# Mutating a minibinder against a Bacillales glutathione peroxidase

The target, a glutathione peroxidase from Bacillales: MGIYNYLVKKPNGEILSMETYRGKTMLIVNTANQCDFTYQFEDLQKMYDKYGENNFVVLGFPCNQFGEQNPEDGAKTIKLCQINYGVTFPIFEIVQVNGEGTHPLFNYLKHEVDFREFGKANMQEKMLAESIIQIAPSFLDGRNIRWNFTKFLVDNQGNIVERFEPTDSQLDIEQAIEKIL

The starting design, a 70-residue minibinder: NDDEDVRKARSLLLFFIRLLLAADNSGEVEAAKRALTRRAKAYGFTDEQIAFLTRQGLHVGAYKKRKRRQ

Computed backbone of the complex, before any changes:
Amino acid sequence: MGIYNYLVKKPNGEILSMETYRGKTMLIVNTANQCDFTYQFEDLQKMYDKYGENNFVVLGFPCNQFGEQNPEDGAKTIKLCQINYGVTFPIFEIVQVNGEGTHPLFNYLKHEVDFREFGKANMQEKMLAESIIQIAPSFLDGRNIRWNFTKFLVDNQGNIVERFEPTDSQLDIEQAIEKIL
Amino acid sequence: NDDEDVRKARSLLLFFIRLLLAADNSGEVEAAKRALTRRAKAYGFTDEQIAFLTRQGLHVGAYKKRKRRQ
Repeated sequence: MGIYNYLVKKPNGEILSMETYRGKTMLIVNTANQCDFTYQFEDLQKMYDKYGENNFVVLGFPCNQFGEQNPEDGAKTIKLCQINYGVTFPIFEIVQVNGEGTHPLFNYLKHEVDFREFGKANMQEKMLAESIIQIAPSFLDGRNIRWNFTKFLVDNQGNIVERFEPTDSQLDIEQAIEKIL
Repeated sequence: NDDEDVRKARSLLLFFIRLLLAADNSGEVEAAKRALTRRAKAYGFTDEQIAFLTRQGLHVGAYKKRKRRQ
């Protein structure tokens, strides 16, 4: 039913049902190891540590579609995340999040929640939008994931509550989590 | 619709990418970084904003170079 119908794959080949996370509040994130936003791995880990006792998890999905900034395979990606950023939340096999090869979970996420206008919220976002235009302008269209570290907040009933862009503040994300715990 | 900040960011990014695509060695890349910094400071960008724009431009430039060779 809803998000719990989807299957995800760990880098070791293990297939997991999203039912594994039934009853948990989830933050689902497409990630990249070689991005300017890799400091967000530490921010995500802090959120995982802070809210973990309140039935909260972070689920990381590496993706190479945004400037080819995750060229490593899934196993190496996990190792680098653990070594470089101390990540202890689940990291899954590399996926696509835009285009014809999009993982079914990400197609579901993109269509279940509204998105805000992107490219104007602050100077960092304005500069990022210009970079996207140079690399893959179609990623600015419609419901497409804009860049690395886009996030989807899911409540403990499996409802997709909010989409956060890479340039949204950590404080706003934490406030949204606390509202639904 | 563009605002002044978007136009400045676009102009700086395109300027830097053009220099990076023409660069054949690390010295020319460093010269391109210095040229970007001078222009961005003249536009009133902060050191933090210049650092971000530099990293973004380097990524875009490298990406475009890889795609030209495929």

The site combines a helical stretch of the target, including Met123, Lys126, Met127, Glu130, Ser131, Gln134 and Ile135, with loops carrying Asp36, Phe37, Gly67, Glu68 and Lys120. The binder meets it mainly through helices 1 and 3.

All structures and outcomes here are computed, and none is measured. Each candidate carries two binder mutations and is compared with the parent, the best design so far.

## Leu13Gln/Arg66Asn

Leu13Gln/Arg66Asn ranks far worse than the starting design. In helix 1, Gln13 keeps leucine's contact with the target's Glu130 and adds hydrogen bonds to Ser131. In helix 3, the short, neutral Asn66 loses arginine's salt bridge to the target's Glu68 and its hydrogen bond to the Gly67 backbone. The new bonds apparently cannot make up for this, though either mutation could be costly.

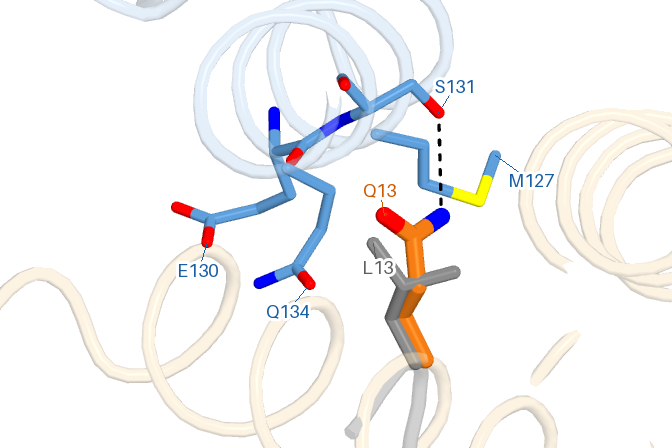
Leu13Gln near the target's Glu130 and Ser131, with the old side chain gray, the new one orange and target residues blue. Throughout, dashed lines are the polar contacts of just the one model drawn; the text follows the consensus of the predictions, so the two can differ.

## Asp3Ser/Leu13Trp

This pair is predicted to diminish binding sharply. Neither residue at position 3 makes lasting contact. Trp13 spreads across the target's Met127, Glu130, Ser131 and Gln134, but other interactions disappear, including the salt bridge from binder Asp5 to target Lys126 and Ile17's contact with Gln134. The bulky ring may be pushing its neighbors away.

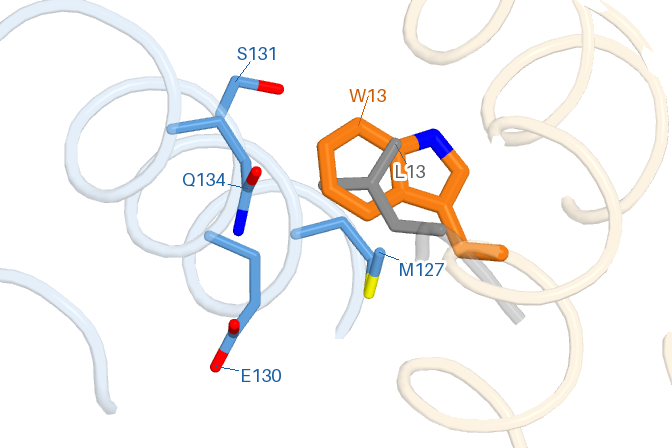
Leu13Trp beside the target's Met127, Glu130, Ser131 and Gln134.

## Asp3Val/Tyr63Gly

With Asp3Val/Tyr63Gly, the design ranks far worse and cannot be placed reliably on the target. Asp3 has no steady partner in the parent, whereas Tyr63, in helix 3, rests against the target's Gly67, Glu68 and Ile135. Glycine removes that ring and tends to destabilize helices, making it the likelier cause.

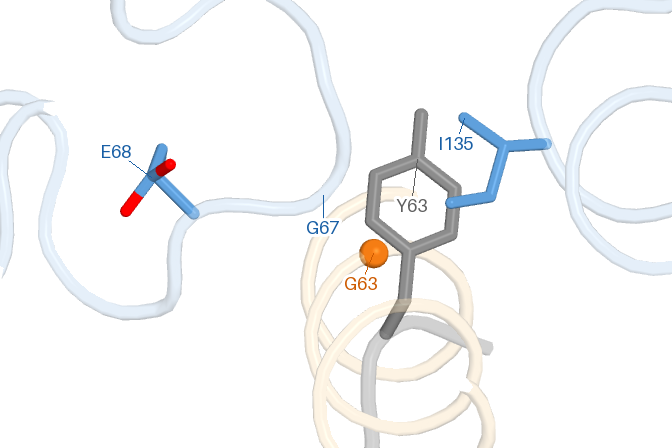
Tyr63Gly with the target's Gly67, Glu68 and Ile135.

## Val6Ile/Gln49Asn

Val6Ile/Gln49Asn ranks better and becomes the parent. In helix 1, Val6 touches the target's Lys126, and the slightly larger isoleucine also reaches Lys120. Lysine's long hydrocarbon stem can suit such a nonpolar neighbor. In helix 3, Asn49 keeps glutamine's contacts with the target's Met123 and Met127. The extra reach may help, but the two contributions are not separated.

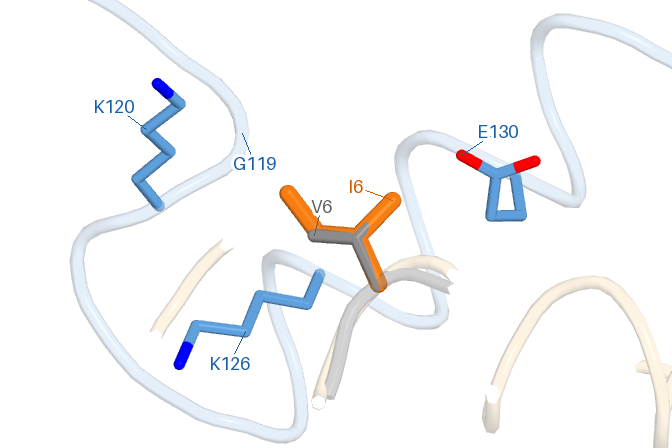
Val6Ile near the target's Lys120 and Lys126.

## Asp2Ser/Arg10Asn

Predicted binding drops steeply with Asp2Ser/Arg10Asn. In the new parent, Asp2 lies against the target's Lys120 and forms a salt bridge with Lys126, while serine only grazes them. Asn10 hydrogen-bonds to the target's Glu130 but cannot reproduce arginine's salt bridge. Binder Ile6 and Ala9 also lose contact with Lys120 and Met127, respectively, suggesting that helix 1 loosens without these charge pairs.

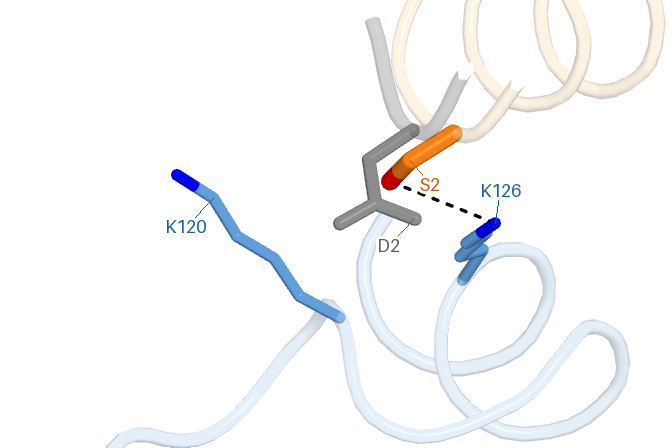
Asp2Ser beside the target's Lys120 and Lys126.

## Asp2Ile/Ile17Met

This candidate ranks worse than the parent. Ile2 gives up aspartate's contacts with the target's Lys120 and Lys126, and farther along helix 1, the flexible Met17 no longer holds against Gln134. Binder Asp3 picks up a salt bridge to Lys126, which may soften the loss, although Ile6 slips off Lys120.

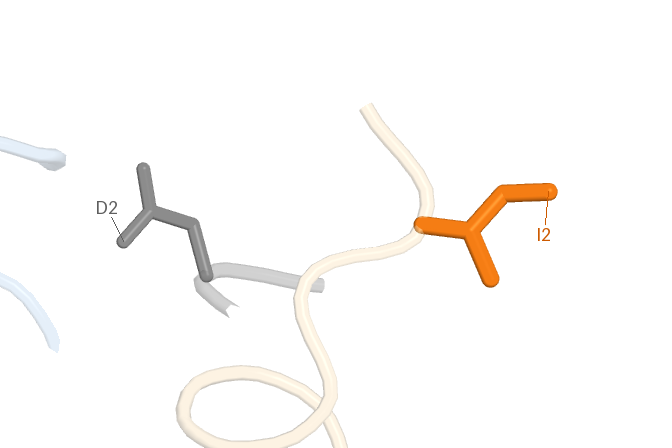
Asp2Ile, with the old binder laid onto the new pose and no target residue close enough to draw.

## Ile17His/His59Phe

The ranking falls with Ile17His/His59Phe. The more polar His17 loses isoleucine's contact with the target's Gln134. In helix 3, Phe59 trades histidine's hydrogen bond to the target's Asp36 for packing against Gly67, Gln69, Ile135 and Trp147. That looks like a reasonable home for an aromatic ring, but any benefit appears to be outweighed by the losses.

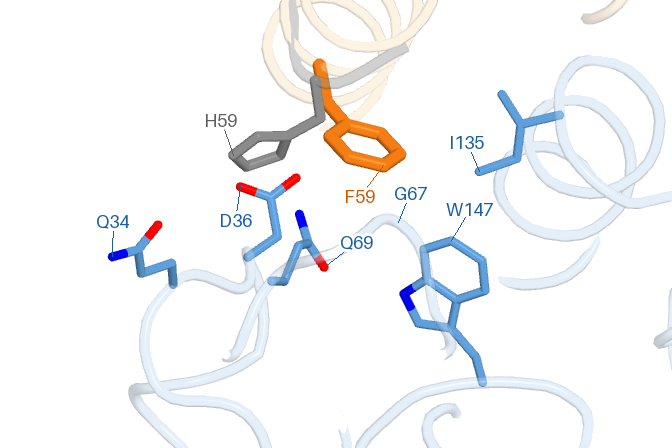
His59Phe among the target's Asp36, Gly67, Gln69, Ile135 and Trp147.

## Ile6Val/Gln56Ile

Ile6Val/Gln56Ile ranks about level with the parent, which stays in place. Returning to Val6 drops the contact with the target's Lys120. In helix 3, Ile56 replaces glutamine's hydrogen bonds to the target's Asp36 and Ser131 with packing on Asp36 and Met127, and binder Arg55 loses its salt bridge to Asp36. Either these interactions matter little or the new nonpolar contact compensates.

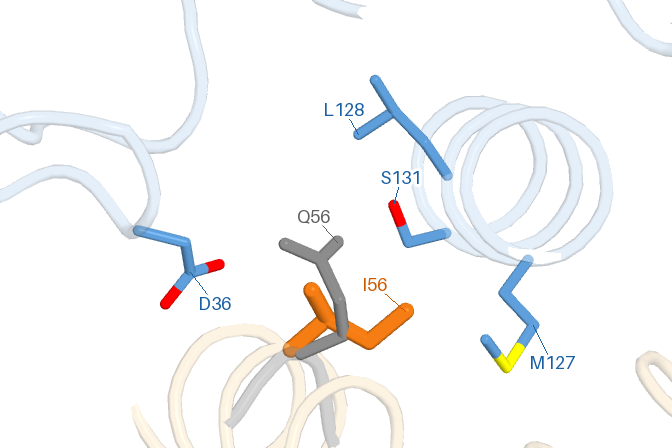
Gln56Ile with the target's Asp36, Met127 and Ser131.

## Asp5Tyr/Ile6Trp

These mutations rank far worse. Tyr5 still touches the target's Met123 but loses aspartate's salt bridge to Lys126. Trp6 leaves Lys120 and covers Met123, Lys126, Met127 and Glu130. Binder Asp2 also loses its bridge to Lys126, and Phe45 comes off Met123. Adjacent large rings may crowd this end of helix 1.

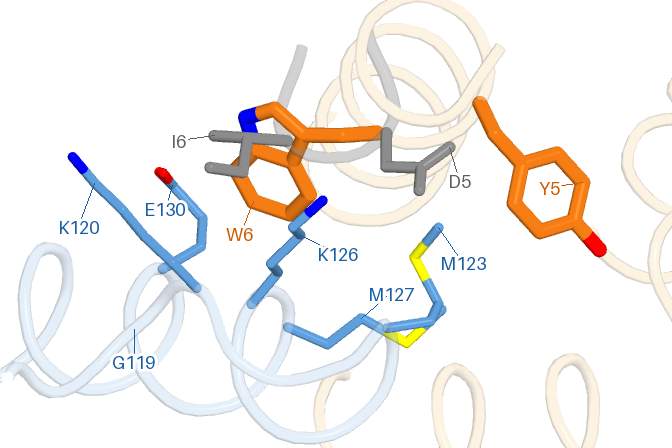
Asp5Tyr and Ile6Trp near the target's Met123, Lys126, Met127 and Glu130.

## Ala9Pro/Leu53Met

Ala9Pro/Leu53Met ranks far below the parent and yields no trustworthy model of the complex. Both original residues touch the target's Met127, one from helix 1 and the other from helix 3. Methionine is a mild substitute for leucine, while proline breaks a helix's backbone hydrogen bonding, so Pro9 is the stronger suspect.

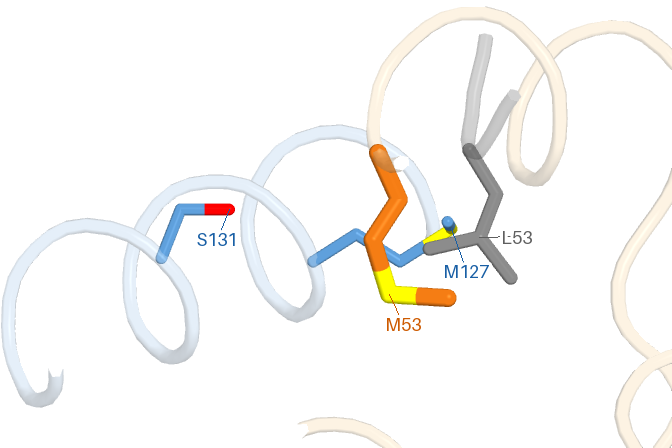
Leu53Met beside the target's Met127 and Ser131.

## Phe52Met/Tyr63Ser

A large fall in predicted binding follows Phe52Met/Tyr63Ser, and the binder's placement is again uncertain. Helix 3 loses the Phe52 ring, which sits against the target's Phe37, Gln124 and Met127, and the Tyr63 ring over Gly67, Glu68 and Ile135. Both candidates that shrink Tyr63 fare poorly, hinting that its broad surface matters, though Met52 may share the blame.

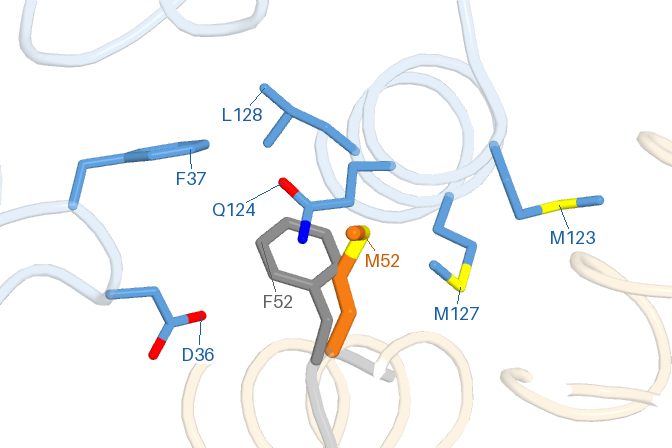
Phe52Met near the target's Phe37, Gln124 and Met127, with the variant laid onto the earlier design's pose.

## Arg10Asn/Arg66Tyr

This combination ranks much worse. Asn10 again offers the target's Glu130 a hydrogen bond in place of a salt bridge. Tyr66 only brushes Glu68 and loses arginine's bond to the Gly67 backbone. Every candidate lacking either arginine has dropped sharply, consistent with these glutamates favoring long, positive partners, although neither arginine is changed alone.

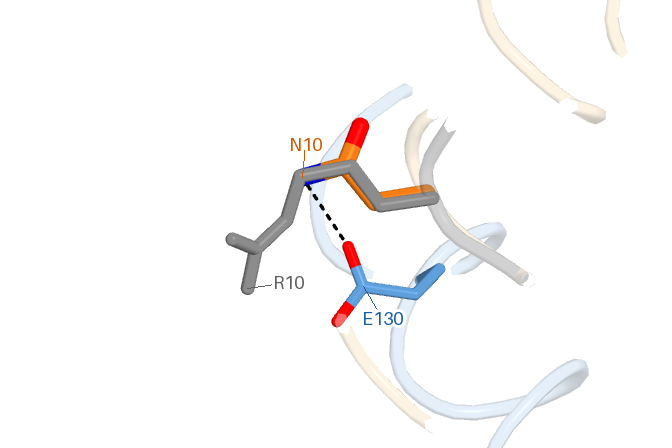
Arg10Asn beside the target's Glu130.

## Ala9Ile/Ile17Leu

Ala9Ile/Ile17Leu is predicted to boost binding, and it takes over as the parent. Where Ala9 reaches only the target's Met127, isoleucine also touches Lys126 and Glu130, plausibly filling spare room with nonpolar surface. Leu17 preserves the Gln134 contact that methionine and histidine lose, and leucine suits a helix well. Elsewhere, binder Asp3 gains a salt bridge to Lys120, while His59 loses its bond to Asp36. The credit belongs to the pair.

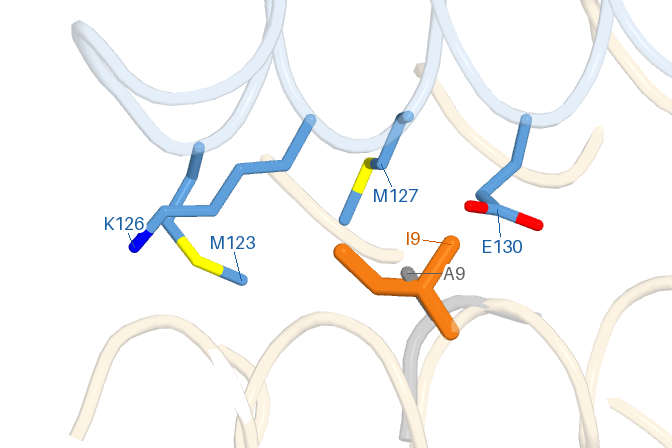
Ala9Ile with the target's Lys126, Met127 and Glu130.

## Asn49Asp/His59Lys

The ranking hardly moves with Asn49Asp/His59Lys, so the parent is kept. Asp49, similar in shape to asparagine, still contacts the target's Met123 and Met127. His59 now only skims the target's Gln69, whereas lysine reaches Asp36 and hydrogen-bonds to the Gln34 backbone. These added contacts bring no clear net gain.

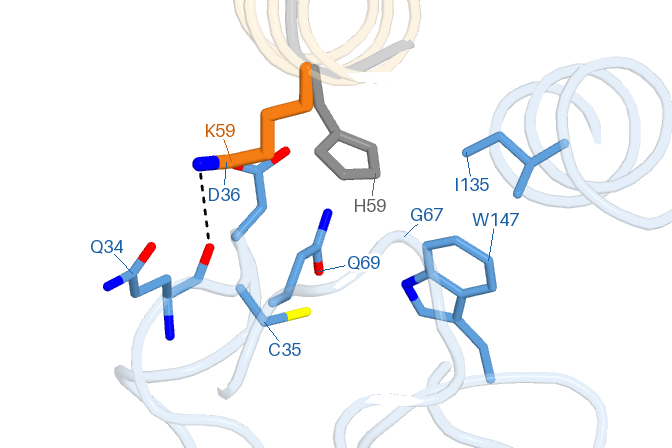
His59Lys near the target's Gln34, Asp36 and Gln69.

## Ile6Thr/Ile9Glu

Ile6Thr/Ile9Glu ranks far worse, with no dependable binding arrangement. The parent's isoleucines together cover the target's Lys120, Lys126, Met127 and Glu130. Both replacements are polar, and Glu9 would put a negative charge near Met127 and the like-charged Glu130. Lost nonpolar packing and repulsion are both plausible explanations.

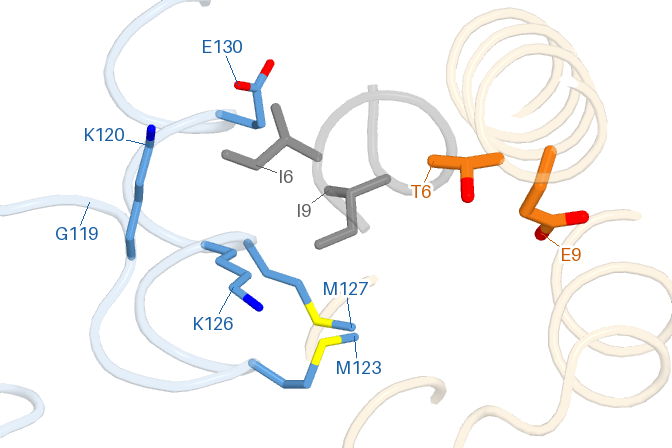
Ile6Thr and Ile9Glu near the target's Lys126, Met127 and Glu130, with the variant laid onto the earlier design's pose.

## Asp3Val/Asp5Tyr

Predicted binding is essentially unchanged by Asp3Val/Asp5Tyr, and neither mutation is kept. The salt bridges from Asp3 to the target's Lys120 and from Asp5 to Lys126 both vanish, though Tyr5 still lies against Met123 and Lys126. These aspartates therefore seem dispensable here. That points toward Gly63 and Trp6 as the trouble in the earlier pairings, although those had different parents.

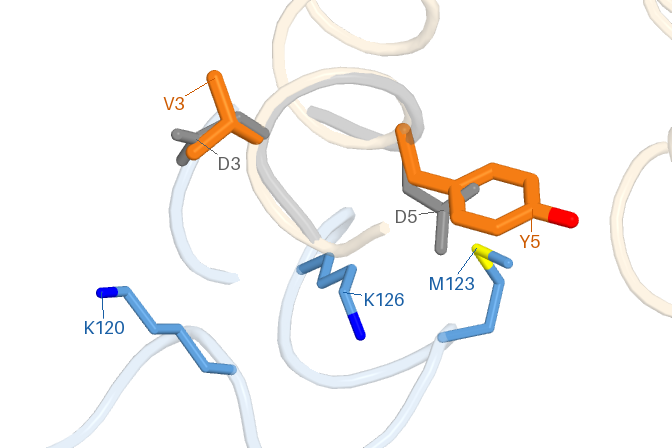
Asp3Val and Asp5Tyr with the target's Lys120, Met123 and Lys126.

## Phe45Trp/Arg55Leu

Phe45Trp/Arg55Leu ranks about the same as the parent and is not carried forward. In the loop before helix 3, Trp45 covers the target's Met123 and Met127 as phenylalanine does. Leu55 still touches the target's Asp36 but cannot form arginine's salt bridge. Binder Gln56 and His59 gain hydrogen bonds to Asp36, perhaps compensating.

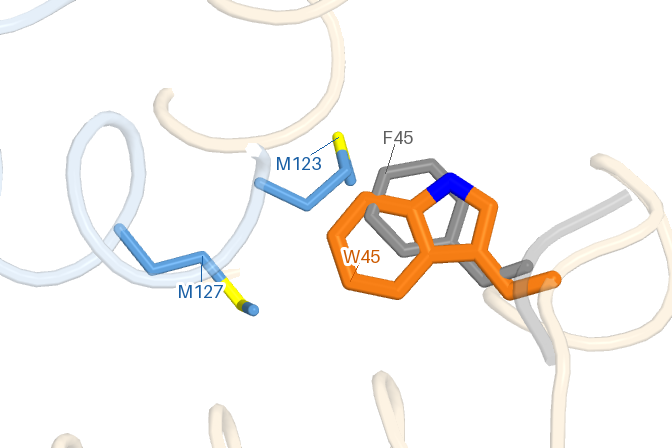
Phe45Trp beside the target's Met123 and Met127.

## The final design

The best design carries Val6Ile/Ala9Ile/Ile17Leu/Gln49Asn. It ranks far better than the start, and its interface is predicted with confidence.

Its sequence: NDDEDIRKIRSLLLFFLRLLLAADNSGEVEAAKRALTRRAKAYGFTDENIAFLTRQGLHVGAYKKRKRRQ

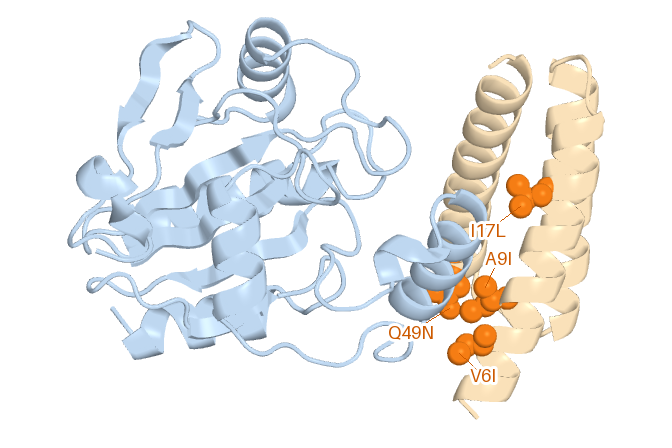
The whole final complex, with the target pale blue, the binder pale orange and side chains that differ from the start as orange spheres.

## What this target wants from a binder

Because mutations come in pairs, single-position preferences are inferences. The predictions favor nonpolar packing around the target's Met127 and nearby lysine stems, with medium-sized aliphatic side chains on helix 1: isoleucine or valine at binder position 6, isoleucine at 9, and leucine at 13 and 17. On helix 3, they favor keeping Leu53 and the rings of Phe52 and Tyr63, which cover the target's Phe37 and Ile135, respectively.

The favored charge pairs are binder Arg10 with target Glu130, Arg66 with Glu68, and Asp2 with Lys126. Binder positions 3, 5, 45, 49, 55, 56 and 59 appear more forgiving, with substitutions tolerated in at least one pairing.

The predictions argue against tryptophan at 6 or 13, proline or glutamate at 9, a small residue at 63, and neutral replacements for Arg10 or Arg66. They favor modest, well-fitting additions of nonpolar surface that leave the neighboring contacts in place.